Side-chain replacements in a minibinder against a Pseudomonadota FkbM family methyltransferase

The target was an FkbM family methyltransferase from Pseudomonadota.

Target sequence: MLDPGELVAPALLKIDVQGHEYEALEGAAGVLAGFEQVVVEVSFVELYEGQKLAGDVTALLHDAGFALAGVFNLRRARSGACLQADFLFERGGGGD

Starting binder sequence: RPPRLVVTVVNTLDRLRRHAAESLREALRTGPKVFHVTFLIGPPAERARIRRAAARLGREHRRRGVRARFLPVDPSVTVDEALRGPEAAELQAQ

All structures and binding effects described here were predicted by computation, and none was measured in an experiment.

The first design combined Val10Ile and Asp80Arg, and predicted binding was greatly reduced. In the binder's third helix, Asp80 had hydrogen-bonded to the backbone of target Gly27, Gly30 and Val31, whereas arginine only rested against Val31. Its long side chain may have fitted poorly so close to the target's main chain. Position 10, in the first strand, grazed target Asp16 and Val17 with either residue, but could have shared the blame. The starting binder remained the parent sequence.

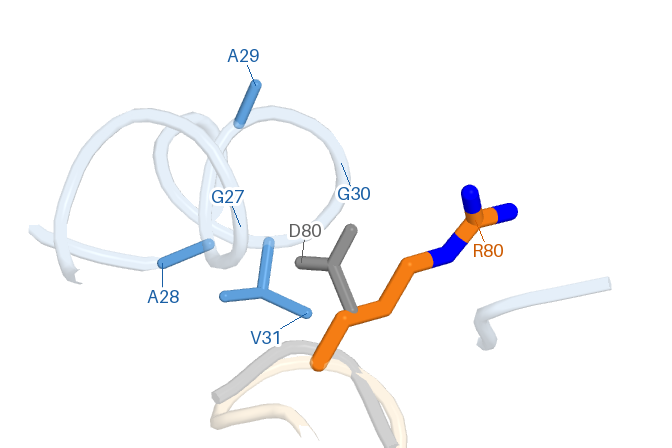
Asp80Arg beside target Gly27 to Val31, with the old side chain gray, the new one orange and target residues blue. These views use one predicted model apiece and draw its polar contacts as dashes; only those that persist from model to model count as bonds in the text.

Arg4Ala, Leu5Met and Ala93Phe together left predicted binding essentially unchanged. Alanine at loop position 4 gave up packing against target Ala9 and Pro10, while methionine in the first strand still reached target Leu7 and Val8. Both kept their backbone hydrogen bonds, which may explain the tolerance. In the fourth helix, position 93 lost its backbone bond to target Glu6. None of the replacements was kept.

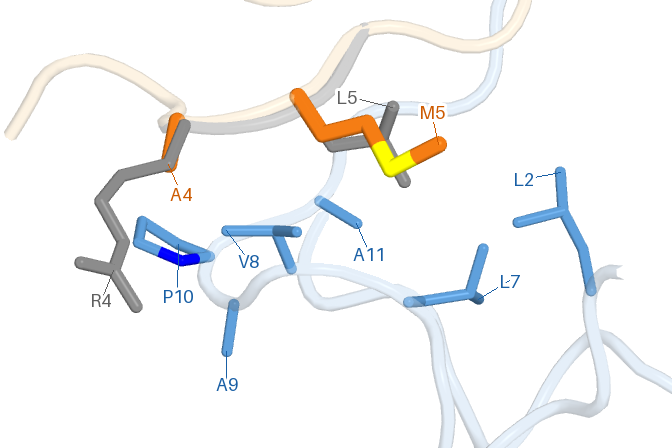
Leu5Met and Arg4Ala with target Leu2 and Leu7 to Ala11.

With Asp80Thr and Ala88Phe, predicted binding improved. The compact, uncharged threonine maintained hydrogen bonds to the backbone of target Gly27 and Gly30. In the fourth helix, Phe88 reached target Leu7, where alanine had made no lasting contact, and nearby binder Gln92 gained hydrogen bonds to the backbone of target Glu6 and Val8. Added hydrophobic burial and removal of a charge near the target backbone were both plausible causes. This design became the parent sequence.

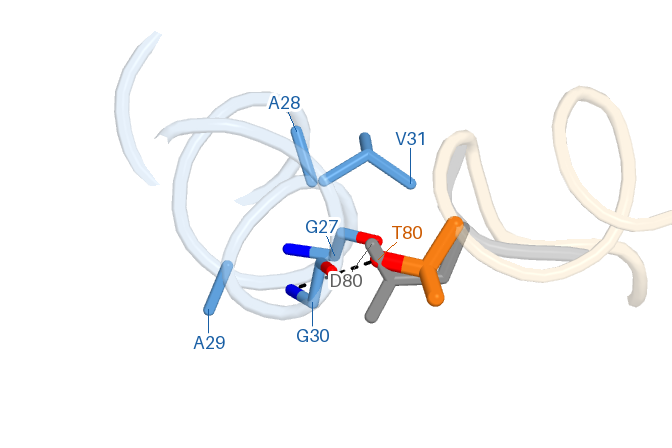
Asp80Thr with target Gly27 to Val31.

Val9Gly with Thr80Val reduced predicted binding sharply, and the pair was discarded. The complex could not be modelled reliably, so the new contacts were unknown. In the parent sequence, first-strand Val9 had paired with the backbone of target Lys14 and Asp16 and packed against Ile15 and Val17. Glycine has no side chain and tends to destabilize strands, while valine at 80 lacks threonine's hydroxyl, so either could have contributed.

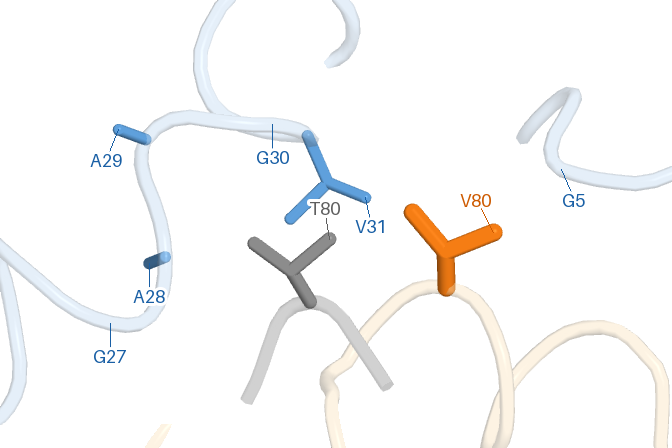
Thr80Val, laid onto the parent sequence's pose, near target Gly27 to Val31.

The next design carried His36Phe, Val79Ile and Glu87Asp, and it improved predicted binding. In the third helix, Val79 had touched target Ala28, and the longer isoleucine also reached Ala24, probably covering that nonpolar helix surface more fully. Positions 36 in the second strand and 87 in the fourth helix had no consistent target contact before or after, although indirect effects remained possible. Binder His19 also regained a hydrogen bond to target Asp16. All three replacements were carried forward.

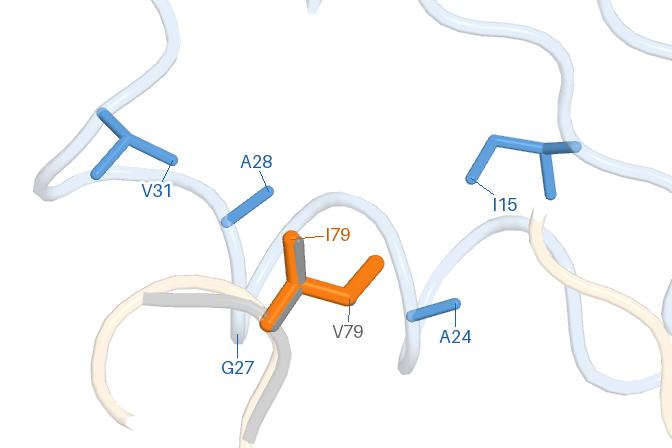
Val79Ile among target Ile15, Ala24, Gly27, Ala28 and Val31.

Predicted binding stayed about level with Arg15Phe and Thr80Ile, and neither was adopted. Phenylalanine in the first helix still lay against target Asp16 and Gln18 but could not form arginine's salt bridges to Asp16 and Glu41. Ile80 kept the backbone bond to target Gly27 and exchanged threonine's other hydrogen bonds for wider packing that included target Ala28 and Val31. The added packing may have offset the polar losses, or those bonds may have contributed little.

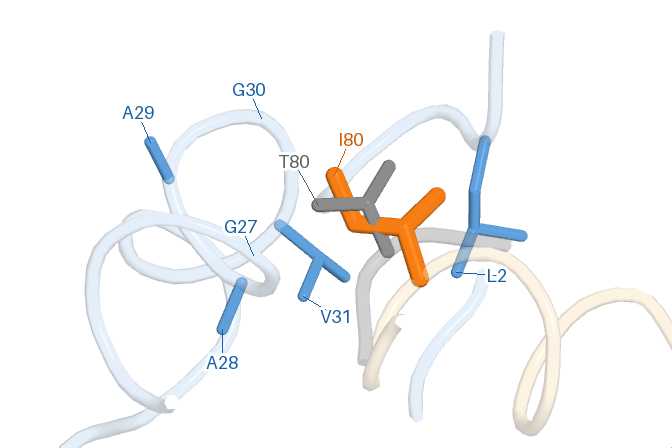
Thr80Ile with target Leu2 and Gly27 to Val31.

A large reduction in predicted binding followed Leu5Val and Asn11Val, so the parent sequence stood. The shorter Val5 kept its strand pairing but touched target Val8 in place of Leu7 and Ala11. In the loop after that strand, Val11 packed against target Val17 and Gln18 without asparagine's hydrogen bond to the Val17 backbone. Shorter reach at 5 or a branched, nonpolar residue at 11 could have been responsible.

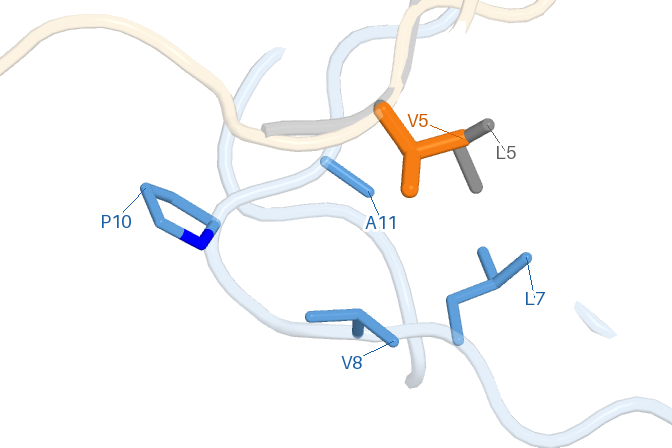
Leu5Val beside target Leu7, Val8, Pro10 and Ala11.

Lys33Ile and Phe39Lys, both in the second strand, improved predicted binding. Lys33 had made no stable target contact, whereas isoleucine settled against target Val8, a suitable partner for a nonpolar side chain. Neither residue at 39 engaged the target steadily, and elsewhere binder Arg18 gained a salt bridge to target Asp16. The new hydrophobic contact was a plausible cause, though it was not tested alone. Both replacements entered the parent sequence.

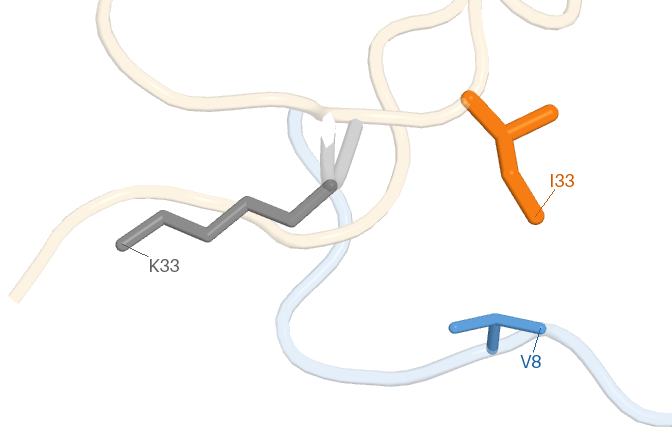
Lys33Ile next to target Val8, with the old binder laid onto the new pose.

Asn11Ser and Gln92Val made no appreciable difference to predicted binding and were not retained. Ser11 still touched target Val17 and Val92 still touched target Val8, but the hydrogen bonds from both original amides to the target backbone disappeared. Those bonds therefore seemed dispensable, and the lost bond at 11 was unlikely to explain the earlier Asn11Val design by itself. Binder Leu5 also lost contact with target Leu7 without evident cost.

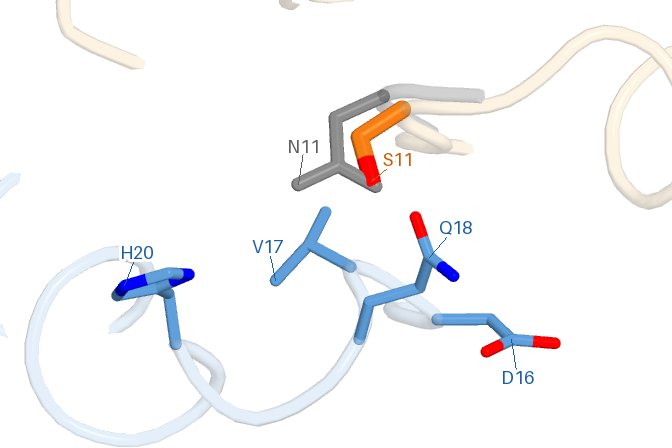
Asn11Ser with target Asp16, Val17, Gln18 and His20.

Pairing Arg4Tyr with Leu83Phe reduced predicted binding. Tyr4 stayed against target Ala9 and Pro10 but lost the backbone bond to Pro10 and the contact with Val8. In the third helix, Phe83 kept leucine's contacts with target Val31 and Phe35 and added Leu7. Binder Leu5 and Ile33 also came away from target Val8, suggesting that one or both rings had disturbed the fit there. The design was set aside.

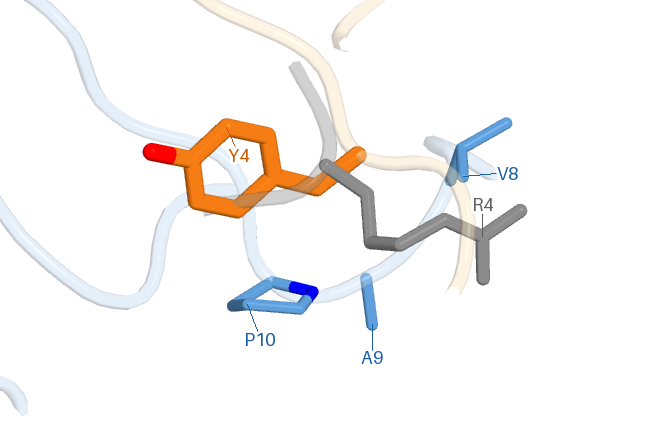
Arg4Tyr beside target Val8, Ala9 and Pro10.

After Pro3Ala, Leu5Ile and Arg15Lys, predicted binding was much the same. Ala3, in the opening loop, touched target Ala11 as well as Leu12. Ile5 kept leucine's contacts and added target Ala9, and Lys15 preserved the salt bridge to target Asp16. The latter two replacements conserved hydrophobicity and positive charge respectively, which probably explained why they were tolerated. The parent sequence was kept.

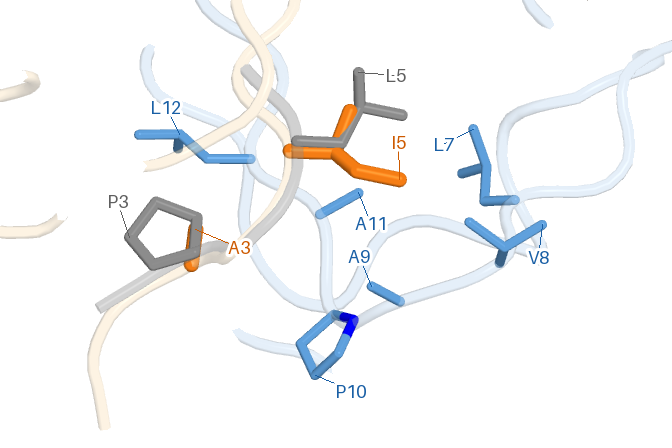
Leu5Ile and Pro3Ala along target Leu7 to Leu12.

The design with Leu5Phe and Val6Ala showed reduced predicted binding and was dropped. Phe5 held the strand pairing but no longer touched target Leu7. Its strand neighbor Val6 had packed against target Leu12 and Lys14, whereas alanine only brushed Leu12. A rigid ring may have suited position 5 less than an aliphatic chain, and alanine offered less surface and a weaker preference for strands.

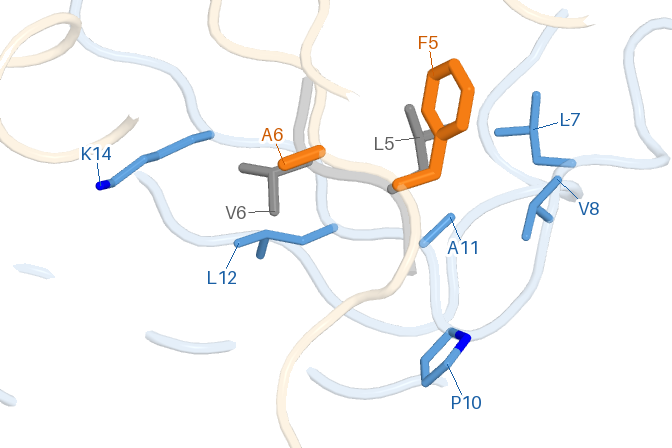
Leu5Phe and Val6Ala with target Leu7, Val8, Ala11, Leu12 and Lys14.

Arg4Lys and Glu22Leu left predicted binding effectively unchanged. Lysine reproduced arginine's packing against target Val8, Ala9 and Pro10, along with the backbone bond to Pro10. In the first helix, Leu22 lost glutamate's salt bridge to target Lys14, which suggested that this charge pair added little. Neither replacement was carried forward.

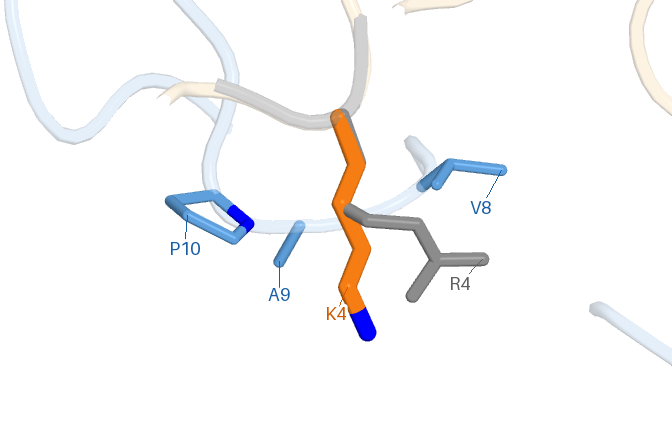
Arg4Lys against target Val8, Ala9 and Pro10.

With Val10His and Gln92Gly, predicted binding was strongly reduced, and the parent sequence stayed in place. Gly92 lost glutamine's hydrogen bonds and also the packing against target Val8 that valine had preserved. Binder Leu5 and Ile33 lost that target residue too, so glycine may have loosened the fourth helix and its surroundings. His10, like valine, only skimmed target Asp16 and Val17. Still, this design and the one containing Val10Ile both fared badly, leaving open a role for position 10 that its contacts did not explain.

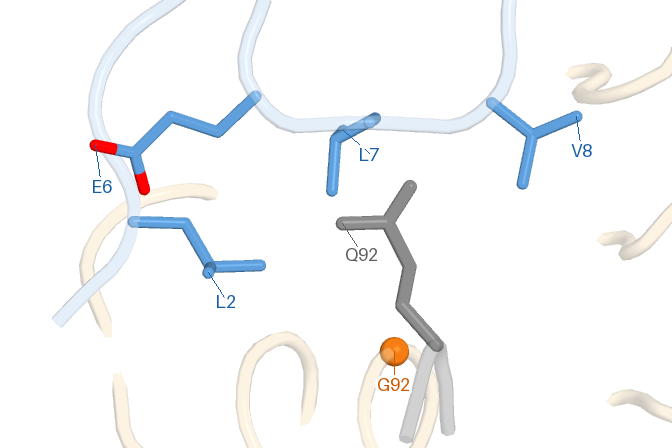
Gln92Gly near target Leu2, Glu6, Leu7 and Val8.

Leu5Lys, Val7Ala and Phe88Asp greatly reduced predicted binding and were rejected. Lys5 touched target Glu6 in place of the nonpolar Leu7, Val8 and Ala11. In the same strand, Ala7 kept target Phe35 but lost Leu13, and Asp88 lost the ring's contact with target Leu7. The backbone bonds at binder positions 5 and 7 survived, suggesting that strand pairing could not make up for lost hydrophobic packing.

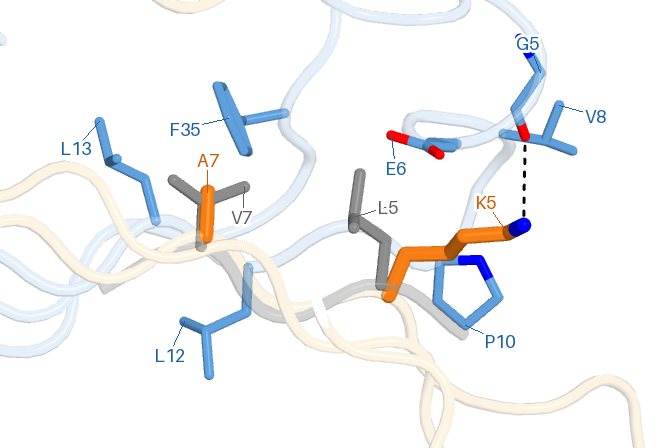
Leu5Lys and Val7Ala with target Glu6, Val8, Leu12, Leu13 and Phe35.

Asn11Ser combined with Ile79Leu gave roughly unchanged predicted binding. Serine again touched target Val17 without the hydrogen bond. Leu79 kept target Ala28 and traded Ile15 and Ala24 for Leu13 and Val31, apparently a comparable nonpolar surface. The replacements were not taken up.

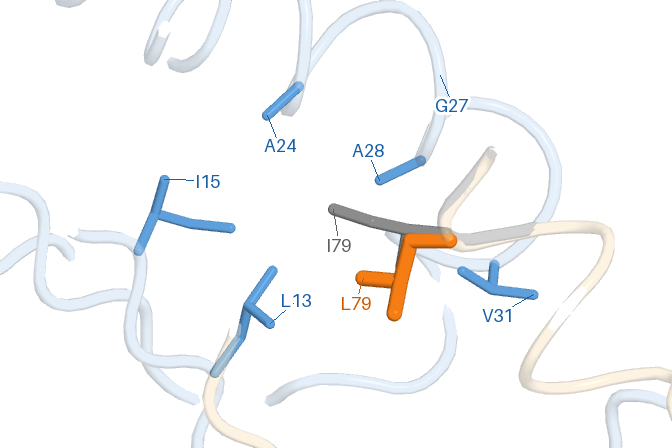
Ile79Leu among target Leu13, Ile15, Ala24, Ala28 and Val31.

The best design overall carried Lys33Ile, His36Phe, Phe39Lys, Val79Ile, Asp80Thr, Glu87Asp and Ala88Phe. Its predicted binding was greatly improved over the start, and its interface was modelled with confidence.

Final binder sequence: RPPRLVVTVVNTLDRLRRHAAESLREALRTGPIVFFVTKLIGPPAERARIRRAAARLGREHRRRGVRARFLPVDPSVTITEALRGPDFAELQAQ

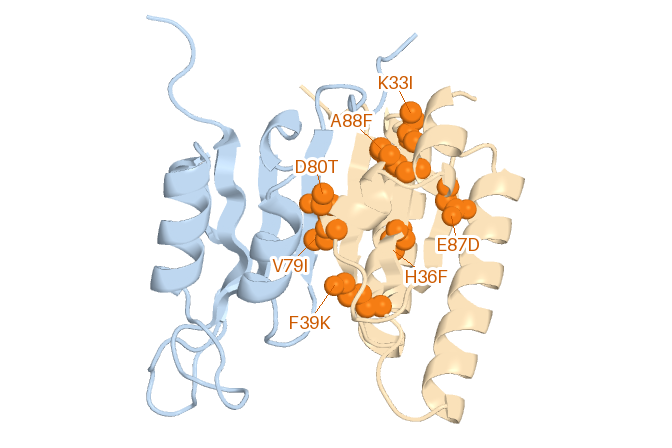
The final complex, with the target pale blue, the binder pale orange and side chains that differ from the start as orange spheres.

Overall, the predictions favored a binder whose residues 4 to 9 paired with the target backbone from Pro10 to Asp16, supported by hydrophobic side chains. Leucine, isoleucine or methionine suited binder position 5, and valine was best retained at 6, 7, 9 and 10. Target Leu7 and Val8 were further covered by binder Phe88, Ile33 and glutamine or valine at 92. Around target Ala24 to Phe35, the favored binder residues were isoleucine or leucine at 79, threonine at 80 (with isoleucine tolerated) and leucine at 83. Binder Arg15, Arg18 and His19 met target Asp16, although individual salt bridges appeared expendable, and asparagine or serine served at 11.

The predictions disfavored designs that shrank the first strand's side chains, placed charges at 5 and 88, or put arginine at 80, valine at 11, glycine at 92 or aromatic rings at 4, 5 and 83. Because every design combined replacements, each of these single-position preferences remained an inference.